Designing a nanobody against a ribosomal protein acetyltransferase

The target is [ribosomal protein bS18]-alanine N-acetyltransferase from Bacillota, an enzyme that acetylates the amino terminus of bS18. The site spans several strands, their neighboring loops and part of a helix, and it mixes nonpolar surfaces with charged side chains.

Target sequence: MDRTAVRDMEERDLERVAEIEALSFSSPWSIEAFRKELRENSLAVYLVCEIDGELAGYMGMWKVVDEGHVTNVAVDPKFRGMGVGNELLSEMVIRARESNLVSMTLEVRVSNVQAIGLYKKHGFKDVGTRPKYYDNGEDAIIMWKTL

Starting nanobody sequence: EVQLVESGGGLVQPGGSLRLSCAASGRKEIIYTDAWYRQAPGKGRELVAGITSDGYKPYADSVKGRFTISRDNAKNTLYLQMNSLRPEDTAVYYCVAFLEEERGKSDKARRFGLYWGQGTLVTVSS

Co-folded model of the target and the binder:
Amino acid sequence: MDRTAVRDMEERDLERVAEIEALSFSSPWSIEAFRKELRENSLAVYLVCEIDGELAGYMGMWKVVDEGHVTNVAVDPKFRGMGVGNELLSEMVIRARESNLVSMTLEVRVSNVQAIGLYKKHGFKDVGTRPKYYDNGEDAIIMWKTL
Amino acid sequence: EVQLVESGGGLVQPGGSLRLSCAASGRKEIIYTDAWYRQAPGKGRELVAGITSDGYKPYADSVKGRFTISRDNAKNTLYLQMNSLRPEDTAVYYCVAFLEEERGKSDKARRFGLYWGQGTLVTVSS
């Protein structure tokens, strides 16, 4: 039985966050980039998800006026299939409503069927495409959720 | 490097008006959104009004009908016309620019450049 908890990202999390970032992305943020975000960006929300006290994933969102722009969502591969992404997104939607945001938006690879499914489950809708958005020439789907 | 400088703050009686200006310099990037935020004593920063690149102008509920955001692109200047001012509008007002980074094309969502002005104090008092 796994004990899942979502909470604000803290500086003590950053070594583990950087590990997950490196496992998840070809051009990972540095630990110092995350530290700067936590210290200096009052318009960002960063969450971590723990399973039995172990950091399993994280998510970021920027509050751009009245819109929440999801920036990063990453789950450690060893914790896939355990609902980490769902728990992170559920809490981020709560935080967005508490901040009086009217919408949330994100970009996602057209090939990332699992993430698209997760976002649709949470009421995000496909509203357009950014052609050749990613480094490999892949399109992004633009998704929006009304809050 | 983007610099934002606010002006136009001051002391005004309830019911009065002020016009805030924000001069931008050093901008080489496309601004996604310009905005005004404010911070009252002992409180966090809150959105007042924004203007996006496509002309959408969200306002905080507390200022709708009283405040108007506008932008003069030729002068790189953002404005906030504040009418029917109330004591609860007392705050430091900050100009903010969200700049879209054209090249955030890794596996991640786009990042913004975020720039804040120094703030201008508005005091609404009898």

Residues are numbered sequentially along each chain, without an antibody numbering scheme. At the start, the binder's CDR1, CDR2 and framework gather around target Leu43 and Val64 through Glu67, while its long CDR3 loop reaches target Glu21, Trp29 and Tyr133. All complexes here are computer models, and all binding outcomes are predictions drawn from them rather than measurements. Each candidate is made from, and compared with, the best design so far, called the baseline.

1. Problem: Does G50L weaken the interaction between binder and target? Solution: Yes, the predicted interaction is far weaker, and the baseline stands. Binder Gly50 in CDR2 only grazes target Val65, and with leucine there the nanobody cannot be placed reliably. There may be too little room for a bulky side chain.

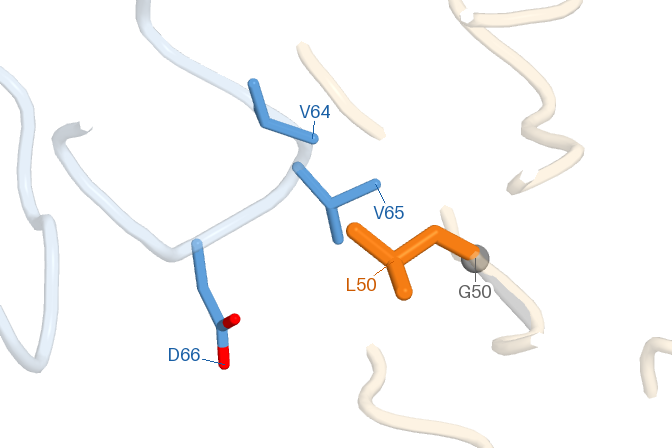
G50L is overlaid on the earlier pose near target Val64, Val65 and Asp66, with the old residue gray, the new one orange and the target's residues blue. In every panel, a dashed line is a polar contact in that particular model; only those that persist from model to model count as bonds in the text.

2. Problem: Is binding enhanced by G104I with R111P? Solution: Yes, predicted binding is enhanced, and this candidate becomes the baseline. In CDR3, binder Arg111 lies against target Trp29, whereas Pro111 rests on target Trp62 and Thr71. Binder position 104 only brushes target Tyr133 either way, and binder Arg110 is no longer near the like charge of target Arg130. Proline may stiffen the loop helpfully, but neither replacement is tested alone.

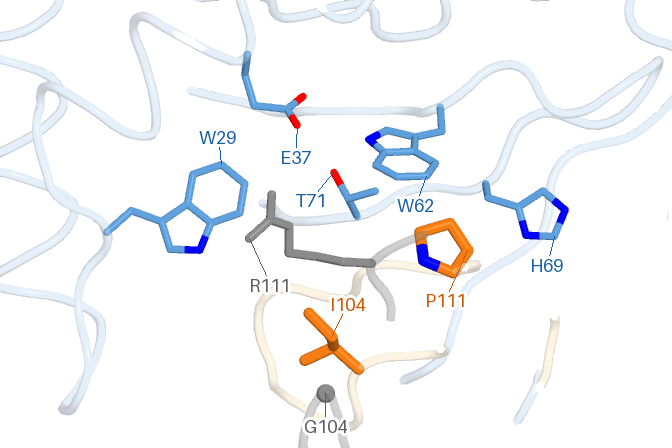
R111P and G104I are shown with target Trp29, Trp62, His69 and Thr71.

3. Problem: Does E100R weaken or strengthen the binder's grip? Solution: It greatly weakens the modeled grip and is dropped. Binder Glu100 in CDR3 has no steady partner. Arginine gains a hydrogen bond to target His69 and a salt bridge to target Glu107, but sits near target Arg130. Binder Tyr37 also loses its hydrogen bond to the backbone of target Val65. Repulsion and this loss may outweigh the gains.

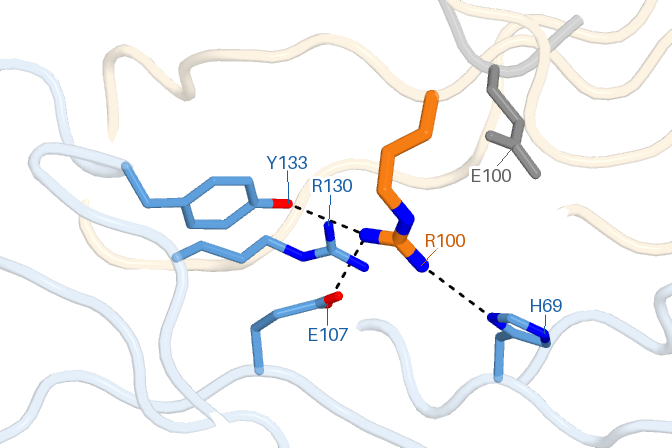
E100R is shown with target His69, Glu107 and Arg130.

4. Problem: Do K108R and R110N affect how the binder binds? Solution: They seem to: predicted binding weakens sharply, so neither is kept. Binder Lys108 lies against target Phe25, Trp29 and Asn72 while pairing with target Glu21. Arginine keeps the salt bridge but packs only against the tryptophan, suggesting that its broad tip fits less well. Binder position 110 still touches target Trp62, though its lost charge may also matter.

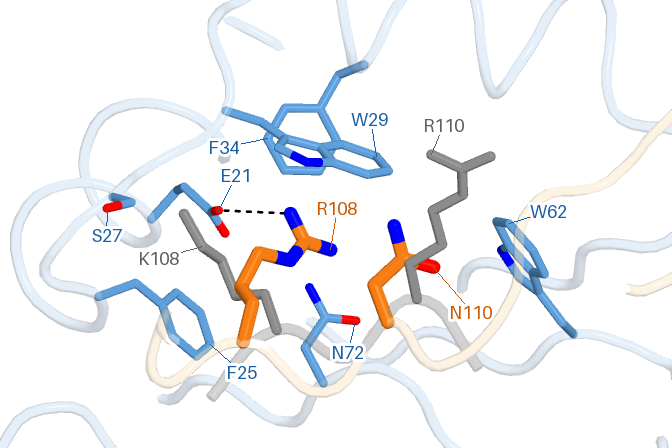
K108R and R110N are shown with target Glu21, Phe25, Trp29, Trp62 and Asn72.

5. Problem: Does K105F weaken the interaction? Solution: Yes, the prediction is far worse, and lysine stays. Binder Lys105 in CDR3 leans on target Tyr133. Phenylalanine could in principle stack on that ring, yet no dependable bound arrangement emerges, so the contacts offer no explanation.

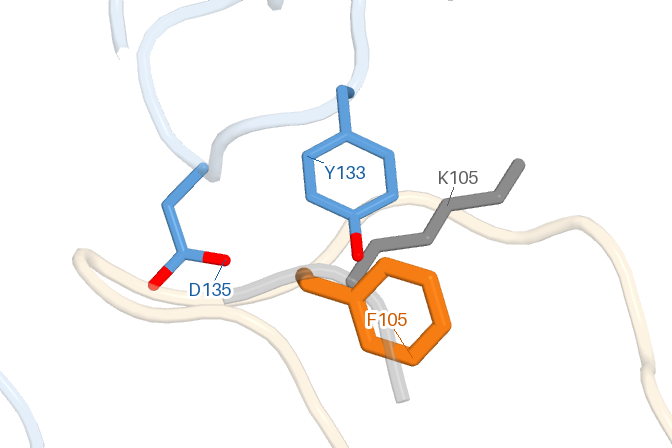
K105F is shown with target Tyr133 and Asp135.

6. Problem: Is binding enhanced by the A109K variant? Solution: Yes, computed binding is enhanced, giving a new baseline. Binder Ala109 touches target Thr71 and shares a backbone hydrogen bond with it. With lysine the pose shifts, and position 109 takes up the salt bridge to target Glu21 and the packing against target Phe25, Trp29 and Asn72. A long hydrocarbon stem with a positive tip plausibly suits this aromatic, acidic patch. Binder Lys108 now hydrogen-bonds to the backbone of target Tyr133, while binder Asp107 loses its salt bridge to target Arg109.

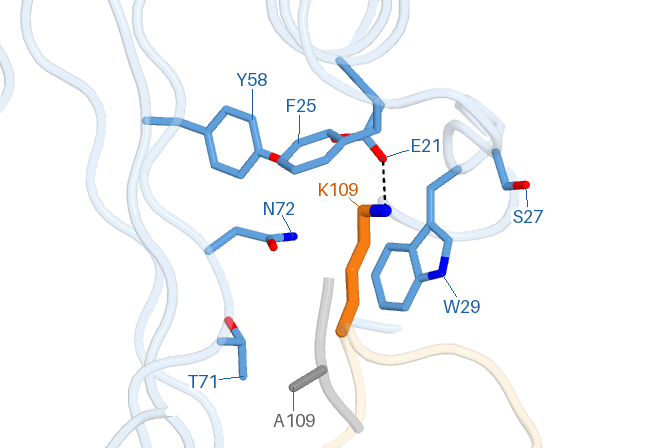
A109K is shown with target Glu21, Phe25, Trp29, Thr71 and Asn72.

7. Problem: Would you expect R103I with R110N to weaken or strengthen the grip? Solution: The pair severely weakens the predicted grip and is discarded. Isoleucine removes a positive charge near target Arg130, but asparagine replaces binder Arg110, which now lies on target Trp29 and Trp62 and pairs with target Glu37. The model finds no convincing pose. Losing Arg110 is a plausible cause, though the effects cannot be separated.

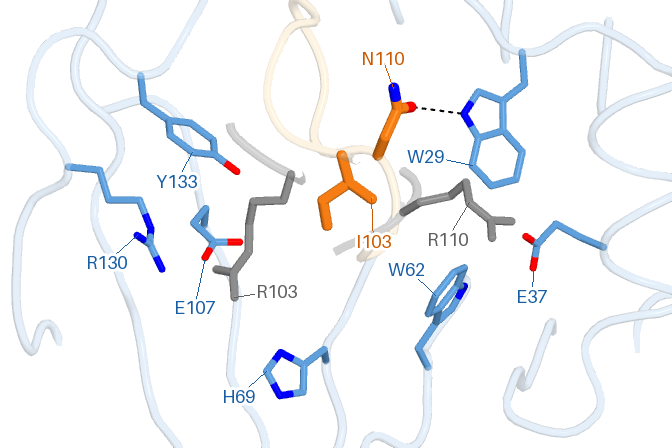
R103I and R110N are shown with target Trp29, Glu37, Trp62 and Arg130.

8. Problem: Do D107I and L114F affect binding? Solution: They seem to: modeled binding is much weaker, and the baseline holds. Binder position 107 trades a hydrogen bond with target Trp29 for contact with target Tyr133. Binder Phe114 keeps leucine's partners, target Leu43 and Trp62, and adds target Asn41. However, the pose moves and binder Lys109 loses its salt bridge, which may cost more than the new packing supplies.

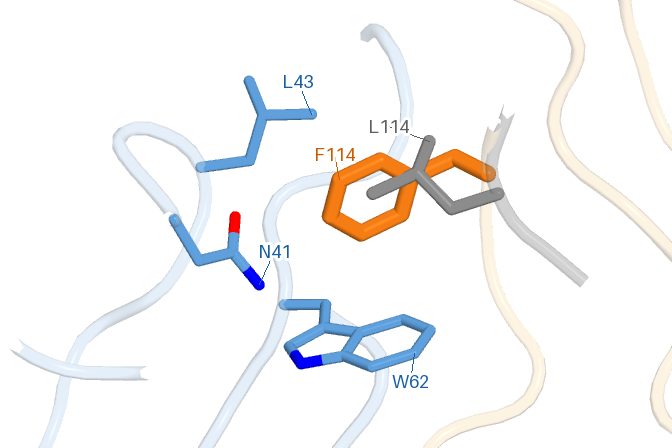
L114F is shown with target Asn41, Leu43 and Trp62.

9. Problem: Do F98L and F112R weaken the interaction? Solution: Yes, the predicted interaction is far weaker, with no trustworthy pose, and both phenylalanines stay. Binder Phe98 covers target Leu43 and Val64, and binder Phe112 covers target Val64 and His69. Shrinking one and charging the other probably disrupts this largely nonpolar patch.

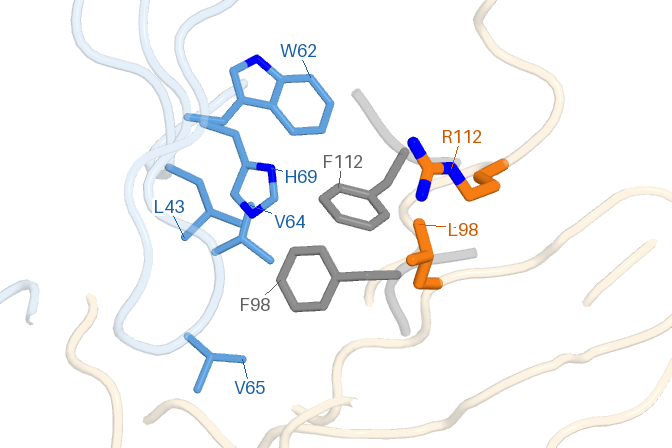
F112R and F98L are overlaid on the earlier pose with target Leu43, Trp62, Val64 and His69.

10. Problem: Is binding enhanced by E100R on the present baseline? Solution: No, predicted binding is greatly diminished, and glutamate stays. Binder Glu100 still lacks a steady contact, while arginine again approaches target Arg130, this time without compensating bonds of its own. The pose shifts, and binder Asp107 leaves target Trp29. Charge repulsion fits both tests of this replacement.

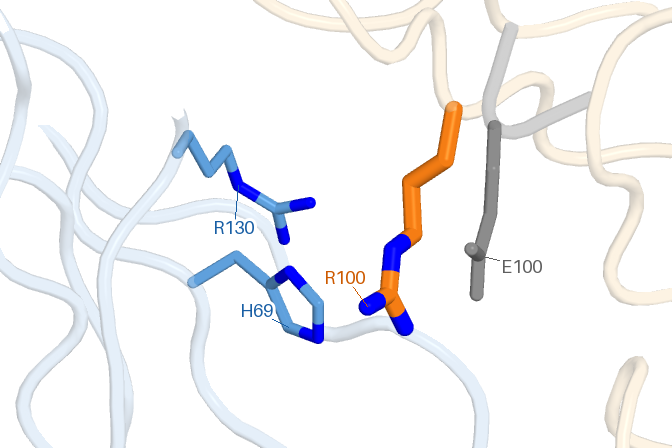
E100R is shown with target His69 and Arg130.

11. Problem: Do P111Y and F112Q loosen or tighten the grip? Solution: They loosen the computed grip greatly and are set aside. In a shifted pose, binder Tyr111 keeps proline's contacts with target Trp62 and His69 but swaps target Thr71 for Val64. Binder Gln112 gives up target Val64 and His69 and merely skims target Trp62. A ring at 111 apparently cannot stand in for the original pair.

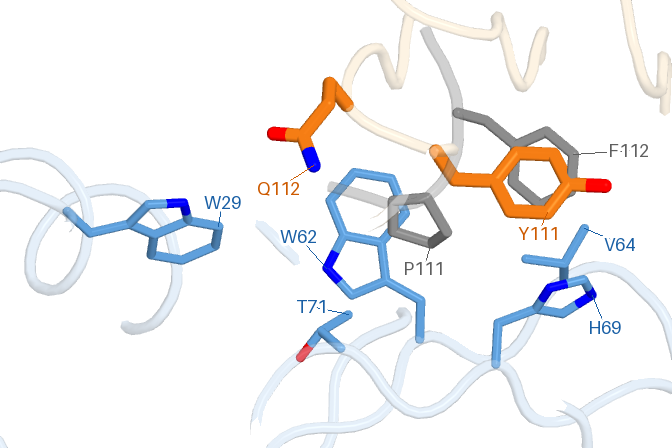
P111Y and F112Q are shown with target Trp62, Val64, His69 and Thr71.

12. Problem: Does Y56R affect how the binder binds? Solution: It seems to: predicted binding improves, and this becomes the baseline. Binder Tyr56 in CDR2 touches and hydrogen-bonds to target Asp66, whereas arginine forms salt bridges with both target Asp66 and Glu67. Matching these adjacent acids with a positive group probably explains the gain. Elsewhere, binder Glu100 pairs with target Arg130, although binder Asp107 and Lys108 lose hydrogen bonds.

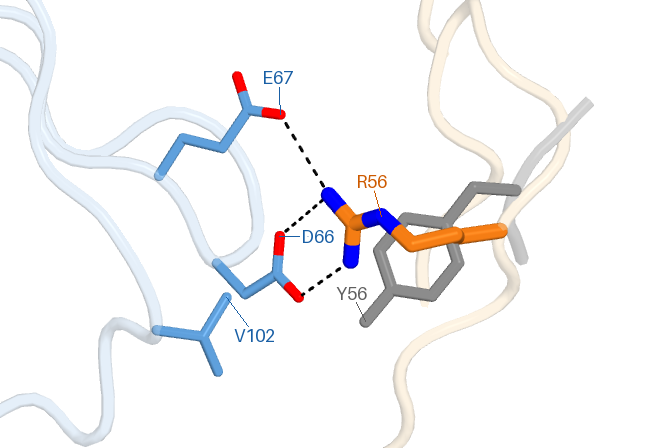
Y56R is shown with target Asp66, Glu67 and Val102.

13. Problem: Do K109L and F112L weaken the interaction? Solution: Yes, the modeled interaction is much weaker, so neither carries forward. The pose changes, and binder Leu109 settles against target Thr71, Asn72 and Val73, making a backbone hydrogen bond but no salt bridge to target Glu21. Binder Leu112 exchanges target Val64 for Trp62. The missing charge and the missing ring may both contribute.

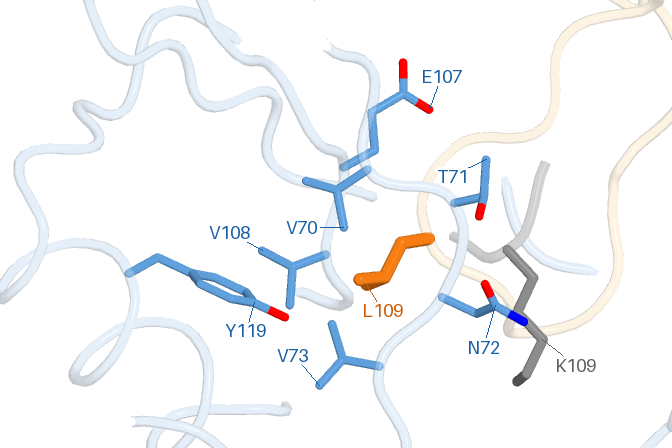
K109L is shown with target Thr71, Asn72 and Val73, with the old binder overlaid on the new pose.

14. Problem: Is binding enhanced by P58H with F112W? Solution: No, predicted binding is sharply diminished, and the baseline remains. In CDR2, binder His58 retains proline's contacts with target Val65 and Asp66 and adds a hydrogen bond to the latter. Binder Trp112 leaves target Val64 for Trp62, and binder Arg103 and Arg110 lose salt bridges to target Glu107 and Glu37, respectively. The larger ring may unsettle CDR3, though histidine could share responsibility.

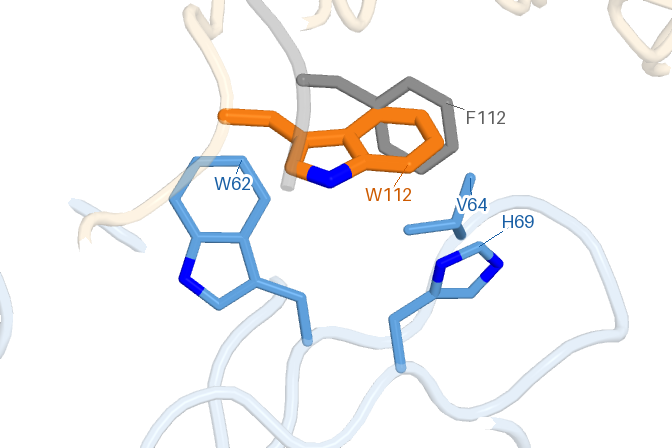
F112W is shown with target Trp62, Val64 and His69.

15. Problem: Would K105M with P111T weaken or strengthen the grip? Solution: The pair greatly weakens the predicted grip and is dropped. Binder Met105 touches target Tyr133 as lysine does, but binder Thr111 keeps none of proline's contacts with target Trp62, His69 and Thr71. Binder Arg110 also leaves target Trp29, Glu37 and Trp62 for His69. This suggests, without proving, that proline organizes this stretch.

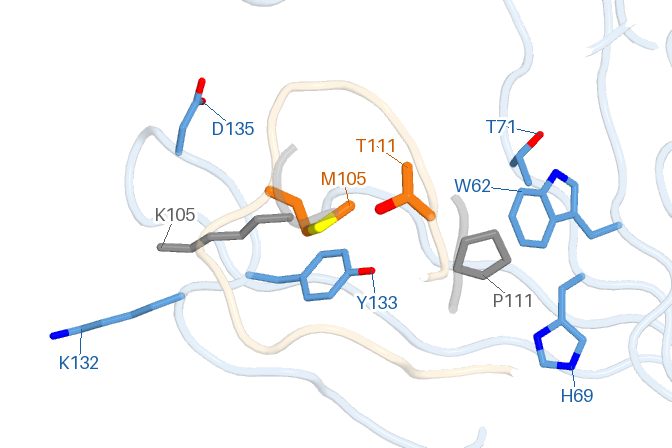
K105M and P111T are shown with target Trp62, His69, Thr71 and Tyr133.

16. Problem: Does F112L alone affect binding? Solution: It seems to: computed binding weakens, and phenylalanine stays. Binder Leu112 keeps target Val64 but exchanges target His69 for Trp62. Meanwhile, the salt bridge to target Glu21 passes from binder Lys109 to Lys108. Phenylalanine's shape may be what lets it span the valine and histidine together.

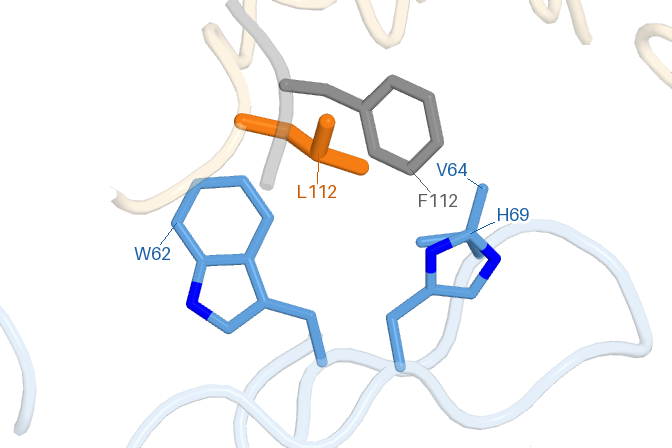
F112L is shown with target Trp62, Val64 and His69.

17. Problem: Do A35L and K108Y weaken the interaction? Solution: Yes, the prediction is far poorer, and the baseline is unchanged. Binder Ala35 in CDR1 lightly touches target Val65, while binder Lys108 rests on and hydrogen-bonds to target Tyr133. The candidate has no reliable placement, so crowding at 35 and lost charge at 108 remain guesses.

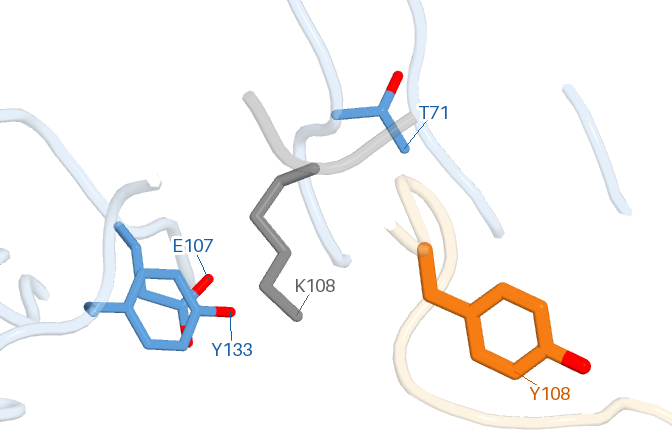
K108Y is overlaid on the earlier pose with target Thr71, Glu107 and Tyr133.

18. Problem: Is binding enhanced by T33A with S106A? Solution: Yes, predicted binding is enhanced, and both replacements are kept. Binder Thr33 in CDR1 grazes target Val65, and alanine grazes target Val64 as well. Binder position 106 loses a faint contact with target Asp135. Binder Tyr32 gains packing against target Val64 and Glu67 and a hydrogen bond to the latter, perhaps because its smaller neighbor lets it settle. Binder Tyr37, Glu100 and Arg103 lose polar contacts, however, so the explanation is incomplete.

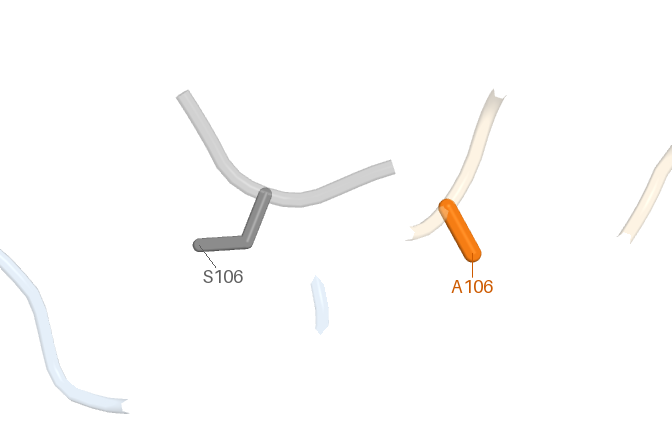
S106A is shown with the old binder overlaid on the new pose and no target residue near enough to draw.

Candidate 18 is the best design overall. It carries T33A, Y56R, G104I, S106A, A109K and R111P, has a confidently modeled interface, and is predicted to bind far better than the starting nanobody.

Final sequence: EVQLVESGGGLVQPGGSLRLSCAASGRKEIIYADAWYRQAPGKGRELVAGITSDGRKPYADSVKGRFTISRDNAKNTLYLQMNSLRPEDTAVYYCVAFLEEERIKADKKRPFGLYWGQGTLVTVSS

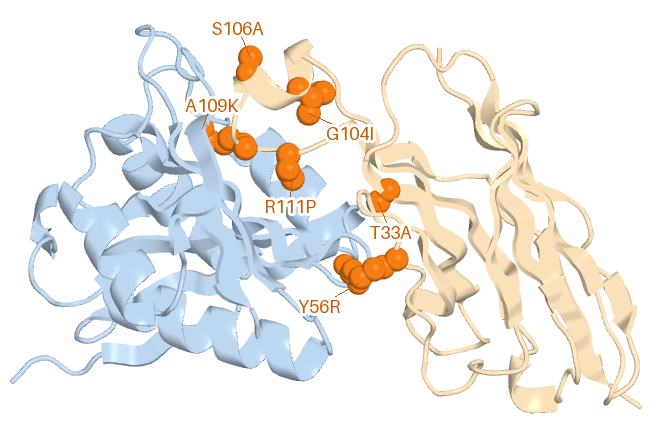
The final complex shows the target in pale blue and the binder in pale orange, with side chains that differ from the start as orange spheres.

What does this target want from a binder? The predictions favor positive side chains placed against its acids: binder Arg56 at target Asp66 and Glu67, and binder Lys109 at target Glu21, beside target Phe25 and Trp29. They also favor nonpolar cover over target Leu43, Trp62, Val64, Val65 and His69, supplied by binder Tyr32, Tyr37, Leu47, Pro58, Phe98, Pro111, Phe112, Leu114 and Trp116. Every candidate replacing binder Phe112 fares worse, though only leucine is tested alone. Support for proline at binder position 111, arginine at 110 and alanine at 33 and 106 comes from paired replacements.

The predictions argue against leucine at binder position 50, phenylalanine at 105, and arginine at 100, near target Arg130. They also caution against judging a replacement by its own new contacts, since several candidates gain locally yet fare worse as CDR3 loses contacts elsewhere.